# Designing a minibinder against a cyanophycin synthase-like domain

Our target is the cyanophycin synthase-like N-terminal domain-containing protein from Eggerthellaceae.

Here is its sequence: MSACDTAPLAIERLTVRADRLVCDVALAPGTPHRTSPLLMERVCAAHPHVPRHACVNDEGDTFAAVMNGTSLPHLLEHLVIDLQTQAAAQRDAVFVGTTEWTDERAGRARIEVSFIDDLVALRAFRDAIAFLNAAVVR

And here is our starting binder: QDIEIDFKNFIIKSSMLKKDISINDSDKKLVKEVLIELFFLILQRKFGNLKFIEIKGKKVKIEYIKQ

Here is the predicted structure of the unmutated complex.
Amino acid sequence: MSACDTAPLAIERLTVRADRLVCDVALAPGTPHRTSPLLMERVCAAHPHVPRHACVNDEGDTFAAVMNGTSLPHLLEHLVIDLQTQAAAQRDAVFVGTTEWTDERAGRARIEVSFIDDLVALRAFRDAIAFLNAAVVR
Amino acid sequence: QDIEIDFKNFIIKSSMLKKDISINDSDKKLVKEVLIELFFLILQRKFGNLKFIEIKGKKVKIEYIKQ
């Protein structure tokens, strides 16, 4: 339990709106702002479908195109989407998200993710950030 | 309709609540856990003006502030 005091990603604000979850996150000082191939190796071992997520980016049409050098908040968005997809009762459920830096120098970002069920979304977010914080420090 | 946790000030705000909820305890990790648990209870419509909540064997006081 002692390693949790300076978590790499800390939630500053979490809002459940009618159809989306909005989260303001802060990266602790010294936390890399971007993913690396080594981090993504650990992430993909637990979340093998994340690379196949549709993702609008400059390099291609999937998360795989950018996953080894994207922002940690962007990865968190996709982890929340993945956990919601796994939990969804509907096999054709589609979840959309956006991530942007609100203050890139300070390491603050805003993540928005749609949901069908707000309890599922909240649980997915809690589990995703706990997983990512653990993966970053390993 | 909207429910929000402010993790800097340890407040839950919601249009579903007549008063904002505030948690004041010296154990800030416990406060964050309490805030999340209360959030689940409010979303489930199971929150009924509790004065305390017990997490990990500790009772944490729930304060209500005017909006």

Every structure here is computed, and the effect of each substitution is inferred from those predictions rather than measured.

## Trial 1: Asp2→Glu/Ile3→Leu/Phe39→Gly

With Asp2→Glu/Ile3→Leu/Phe39→Gly introduced, the binder's predicted affinity rises sharply. On its first strand, Leu3 keeps the backbone hydrogen bond to target Val16 and adds packing against it. Position 2 trades contact with target Arg17 for a backbone bond to Val16, though it sits near the like-charged target Asp118.

In the binder's helix, Gly39 gives up the ring's packing on target Val16 and Leu122. Yet binder Ile36 and Leu43 now reach that leucine, and binder Phe7 reaches target Leu14. Perhaps removing the ring lets the helix settle closer, but we cannot separate the three substitutions. Together they become the running best.

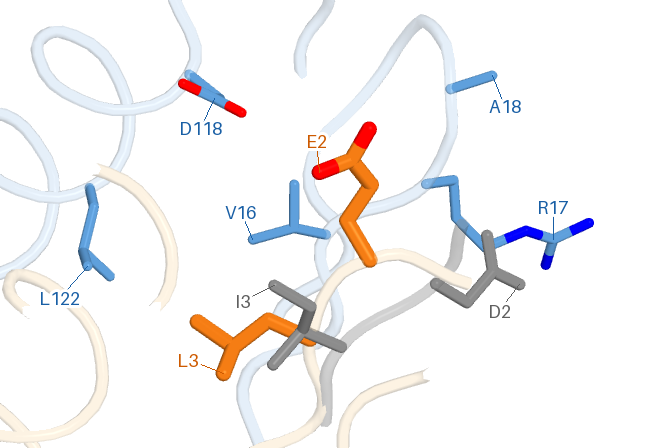
Ile3→Leu and Asp2→Glu, with old side chains in gray, new ones in orange, and target residues including Val16, Arg17 and Asp118 in blue. Dashes in these pictures mark polar contacts in a single prediction; the text counts only contacts that most of the models share.

## Trial 2: Lys8→Met

The Lys8→Met variant is expected to bind far more weakly than the running best. This loop lysine lies against target Glu12, near the positive target Arg108. You might think removing its charge would help, but with methionine the binder cannot be placed reliably. Possibly a greasy side chain suits these charged neighbors poorly.

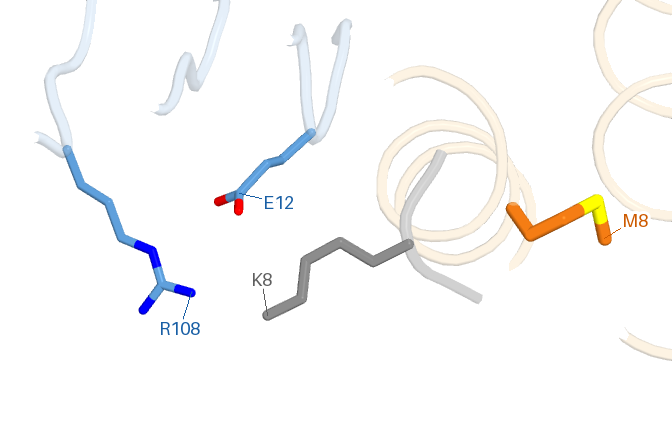
Lys8→Met, overlaid on the earlier pose, beside target Glu12 and Arg108.

## Trial 3: Gln44→Met

The Gln44→Met variant gains predicted affinity. Both side chains rest on target Leu119, and nonpolar methionine is plausibly a better partner for leucine than an amide is. Meanwhile, binder Ile36 moves from target Leu122 to Arg126, and binder Phe7 loses target Leu14. We carry Met44 forward.

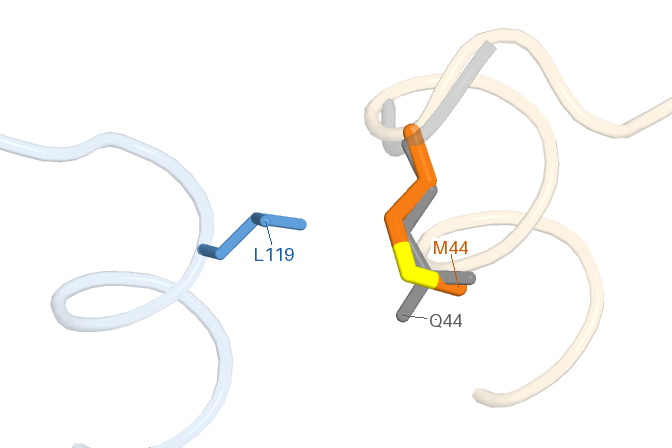
Gln44→Met beside target Leu119.

## Trial 4: Phe7→Ile/Glu37→Ser/Met44→Asp

For Phe7→Ile/Glu37→Ser/Met44→Asp, the prediction is a large loss of affinity. In the running best, Phe7 covers target Ile11, Glu12 and Arg13, Glu37 forms a salt bridge with target Arg126, and Met44 meets target Leu119. The variant has no dependable pose. The lost ring, the lost charge pair or a carboxylate facing leucine could each contribute.

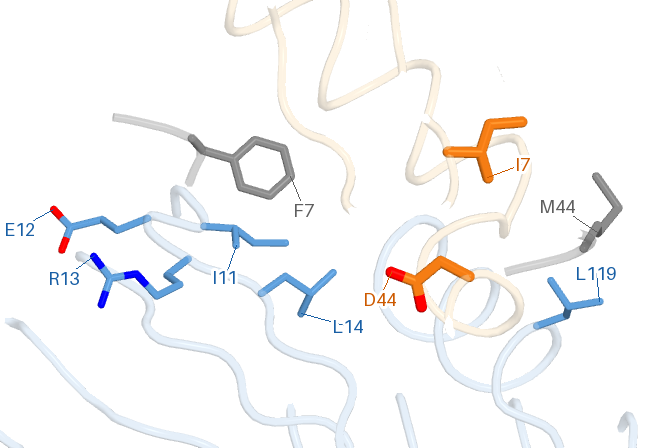
Phe7→Ile and Met44→Asp, overlaid on the earlier pose, with target Ile11 through Leu14 and Leu119.

## Trial 5: Phe7→Asn

Next to the running best, the Phe7→Asn variant is predicted to bind much worse, and its placement is uncertain. Here the loop phenylalanine changes alone. Asparagine could in principle make the same backbone hydrogen bond to target Glu12, so the likely cost is the ring's packing along the target strand.

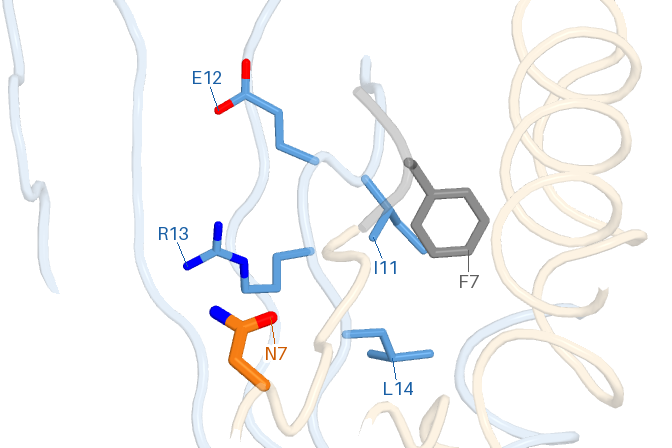
Phe7→Asn, overlaid on the earlier pose, with target Ile11 through Leu14.

## Trial 6: Phe7→Thr/Ile36→Tyr/Leu43→Asn

After Phe7→Thr/Ile36→Tyr/Leu43→Asn, we expect a steep loss in affinity. Beforehand, Ile36 touches target Arg126, and Leu43 nestles among target Val16, Asp118, Leu119 and Leu122. Afterward, no trustworthy pose emerges. Making both Phe7 and Leu43 polar probably removes hydrophobic packing, and the tyrosine's own effect stays unknown.

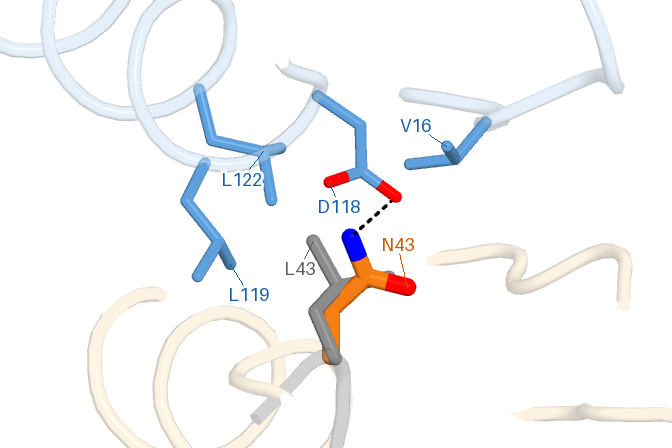
Leu43→Asn among target Val16, Asp118, Leu119 and Leu122.

## Trial 7: Lys8→Arg

With Lys8→Arg introduced, modelled affinity holds steady. Arginine does what lysine does, lying against target Glu12 with its positive charge near target Arg108. Similar chemistry gives similar contacts, and we keep Lys8.

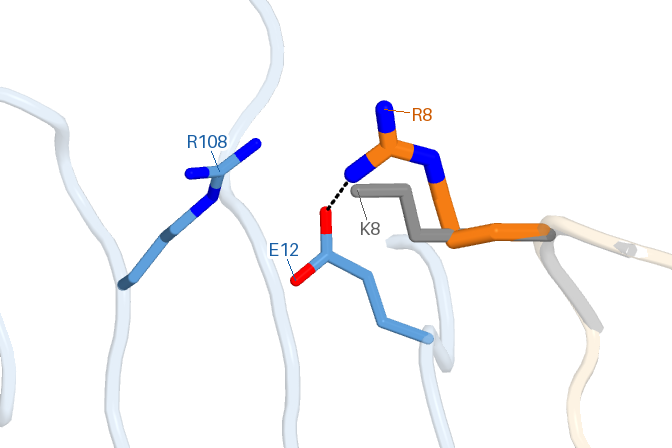
Lys8→Arg beside target Glu12 and Arg108.

## Trial 8: Phe40→Trp

The Phe40→Trp variant is predicted to show much weaker binding than the running best. Either ring contacts target Leu122, Arg123 and Arg126, but consider the neighbors. Binder Ile36 loses target Arg126, and binder Leu43 loses target Leu122. The larger indole may keep the rest of the helix from seating closely.

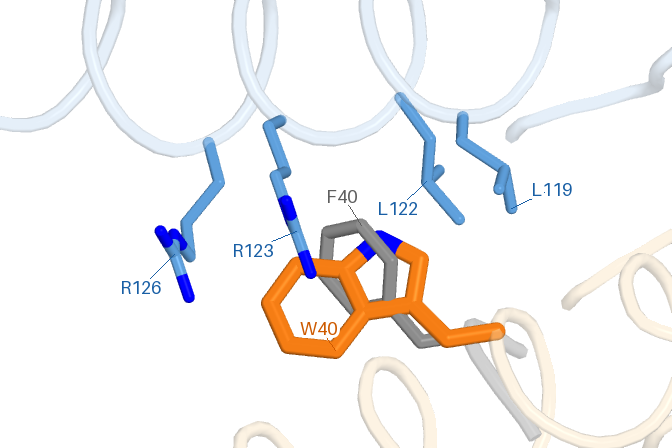
Phe40→Trp with target Leu119, Leu122, Arg123 and Arg126.

## Trial 9: Leu43→Trp

The Leu43→Trp variant loses a great deal of predicted affinity. Leucine fits between Val16 on the target's strand and Asp118, Leu119 and Leu122 on its helix, whereas tryptophan yields no convincing complex. Both are hydrophobic, so the trouble is probably size or shape.

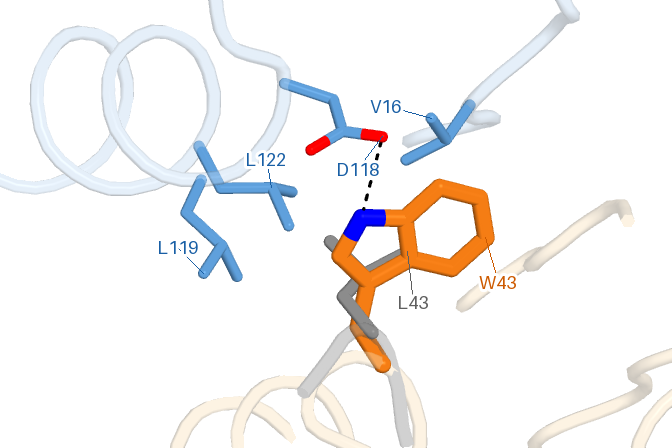
Leu43→Trp among target Val16, Asp118, Leu119 and Leu122.

## Trial 10: Leu43→Ser

For Leu43→Ser, the computed result is a large drop in affinity, again without a reliable pose. Small, polar serine presumably cannot cover the surface that leucine does. Taken with tryptophan, this suggests a site for a medium-sized hydrophobic side chain.

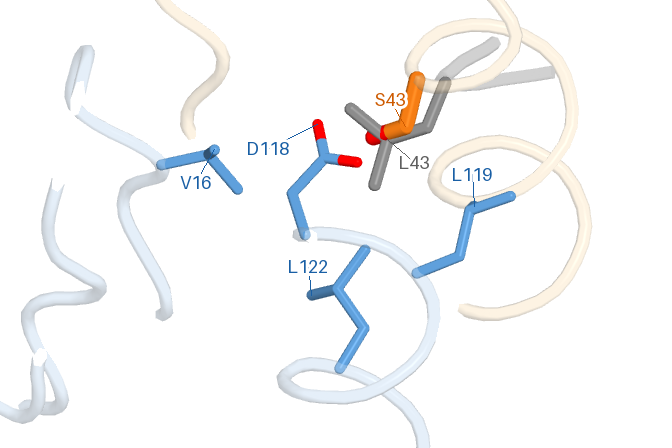
Leu43→Ser among target Val16, Asp118, Leu119 and Leu122.

## Trial 11: Gly39→Ile

Next to the running best, the Gly39→Ile variant binds far worse in the prediction. Glycine only grazes target Leu122, and with isoleucine the binder finds no well-defined position. A branched side chain may wedge the two helices apart, so a residue with little contact can still matter.

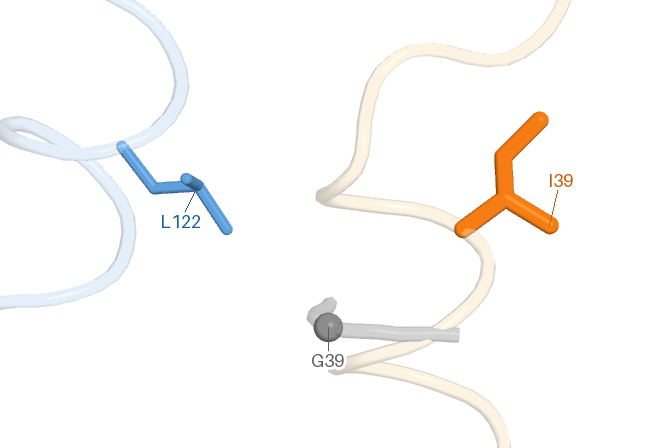
Gly39→Ile, overlaid on the earlier pose, beside target Leu122.

## Trial 12: Ile5→Phe

After Ile5→Phe, predicted affinity is on par with the running best. The backbone hydrogen bond to target Leu14 survives, and the ring adds packing on target Leu14 and Leu122. Binder Lys8 is no longer near target Arg108, but binder Leu43 loses target Val16. These changes may cancel out, and Ile5 stays.

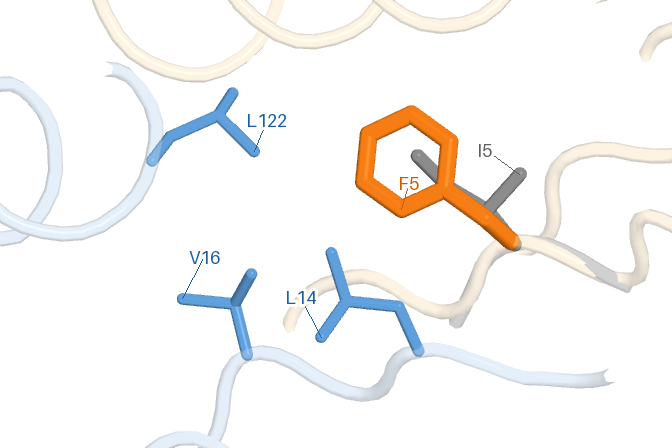
Ile5→Phe with target Leu14, Val16 and Leu122.

## Trial 13: Leu3→Val/Ile5→Val/Lys8→Leu

With Leu3→Val/Ile5→Val/Lys8→Leu introduced, computed affinity falls steeply and the pose becomes uncertain. Leu3 and Ile5 pair through their backbones with target Val16 and Leu14. Valines could do that too, but offer less packing surface. Leucine beside target Glu12 also recalls methionine at position 8, though we cannot single out a cause.

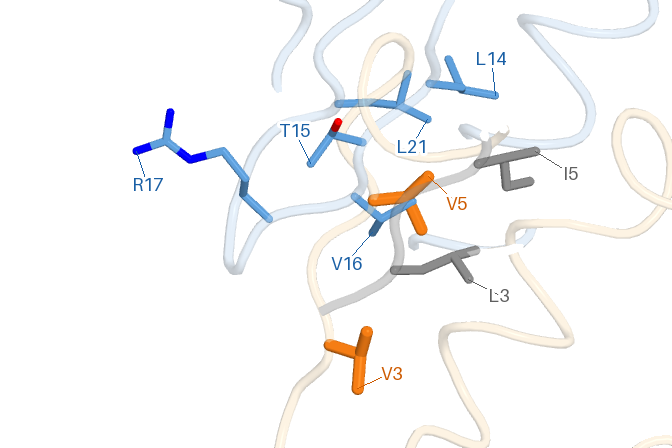
Leu3→Val and Ile5→Val, overlaid on the earlier pose, with target Leu14 through Arg17 and Leu21.

## Trial 14: Leu3→Ile/Ser26→Asp/Met44→Gln

The Leu3→Ile/Ser26→Asp/Met44→Gln variant is expected to bind more weakly than the running best. Ile3 retains both kinds of contact with target Val16, and loop position 26 makes no consistent contact either way. Gln44 still meets target Leu119, while the shifts at binder Phe7 and Ile36 from trial 3 reverse. That fits a preference for Met44, although the other substitutions may contribute.

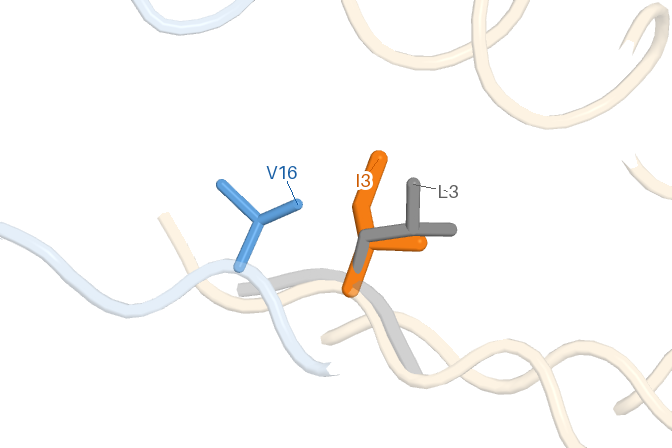
Leu3→Ile beside target Val16.

## Trial 15: Lys8→Gln

The Lys8→Gln variant keeps its predicted affinity. Glutamine still lies against target Glu12, without putting a like charge near target Arg108. Since lysine, arginine and glutamine are tolerated and methionine is not, polarity seems to matter more here than charge. The running best retains Lys8.

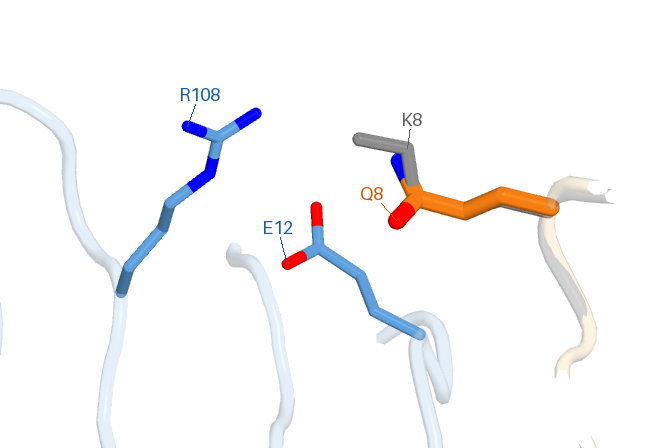
Lys8→Gln beside target Glu12 and Arg108.

## Trial 16: Glu2→Asp/Glu4→Lys/Met44→Gln

For Glu2→Asp/Glu4→Lys/Met44→Gln, the prediction is a heavy loss of affinity. Position 2 remains marginal, and Gln44 stays on target Leu119. But Glu4's salt bridge to target Arg13 disappears, and the lysine merely brushes target Leu14 and Thr15. The binder shifts, with its Leu43 losing target Val16 and Leu122. Charge reversal is a plausible cause, though it is not tested alone.

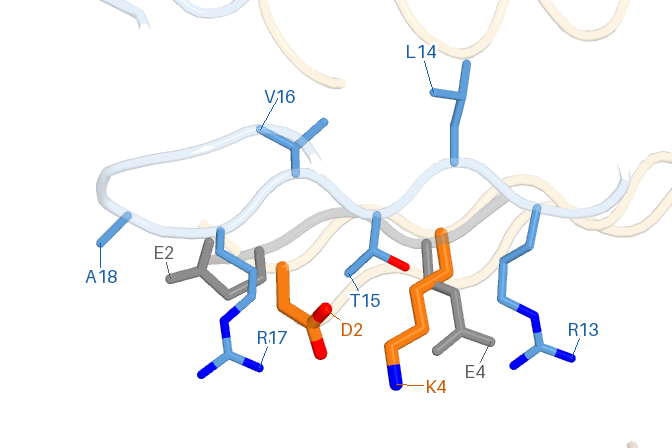
Glu4→Lys and Glu2→Asp with target Arg13 through Ala18.

## Trial 17: Ile36→Phe

Next to the running best, the Ile36→Phe variant is predicted to bind better. Isoleucine reaches only target Arg126, while the ring also reaches target Leu14 and Leu122, spanning strand and helix. Binder Phe7 regains target Leu14 too. This fuller hydrophobic packing probably explains the gain, and we carry Phe36 forward.

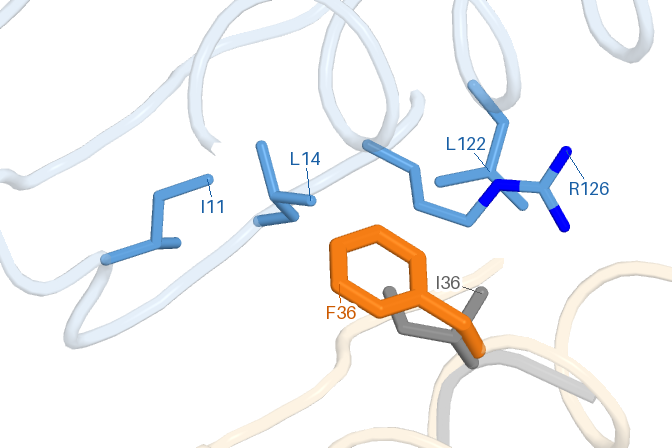
Ile36→Phe with target Ile11, Leu14, Leu122 and Arg126.

## Trial 18: Glu2→Phe/Glu4→Ser/Gly39→Phe

After Glu2→Phe/Glu4→Ser/Gly39→Phe, we expect a large loss in affinity. Position 2 still only skims target Val16. Ser4 gives up the salt bridge to target Arg13 for a hydrogen bond and packing with target Thr15, while binder Asp6 now touches that arginine.

Phe39 contacts target Leu14, Val16 and Leu122, but binder Phe7, Leu3 and Leu43, respectively, lose their packing on those very residues. The ring may be displacing its neighbors, though the missing salt bridge could matter as well.

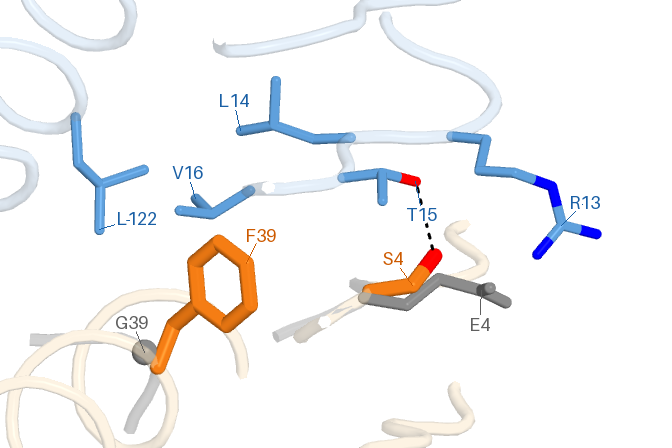
Glu4→Ser and Gly39→Phe with target Arg13 through Val16 and Leu122.

## What this target wants

The overall best comes from trial 17. It carries Asp2→Glu/Ile3→Leu/Ile36→Phe/Phe39→Gly/Gln44→Met, has a confidently modelled interface, and is predicted to bind far better than the start.

Here is its sequence: QELEIDFKNFIIKSSMLKKDISINDSDKKLVKEVLFELGFLILMRKFGNLKFIEIKGKKVKIEYIKQ

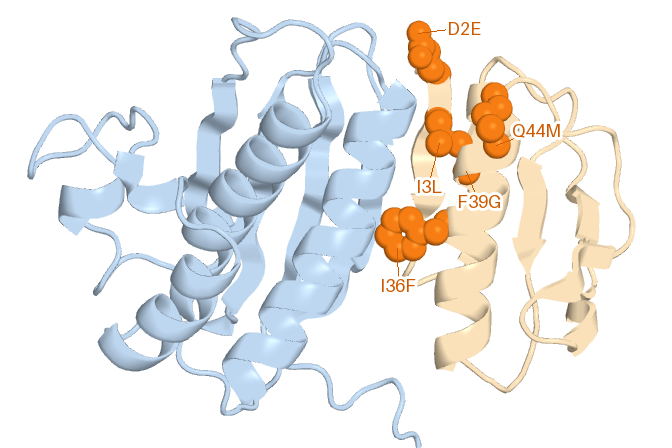
The final complex, with the target pale blue, the binder pale orange, and side chains that differ from the start as orange spheres.

So what do the predictions favor? First, a binder strand and loop whose backbone at positions 3, 5 and 7 pairs with target Val16, Leu14 and Glu12. Keep leucine at 3, isoleucine or phenylalanine at 5, phenylalanine at 7 and a long polar side chain at 8. Acidic residues at 4 and 6 form salt bridges with target Arg13.

Second, they favor a closely fitting helix over target Leu119, Leu122 and Arg126, with phenylalanines at 36 and 40, glycine at 39, leucine at 43 and methionine at 44, while binder Glu37 pairs with the arginine.

They disfavor bulk at 39, tryptophan at 40 or 43, small polar residues at 7 or 43, methionine at 8 and, less certainly, losing the acid at 4. Extra bulk seems to pay only where the neighboring residues keep their own packing.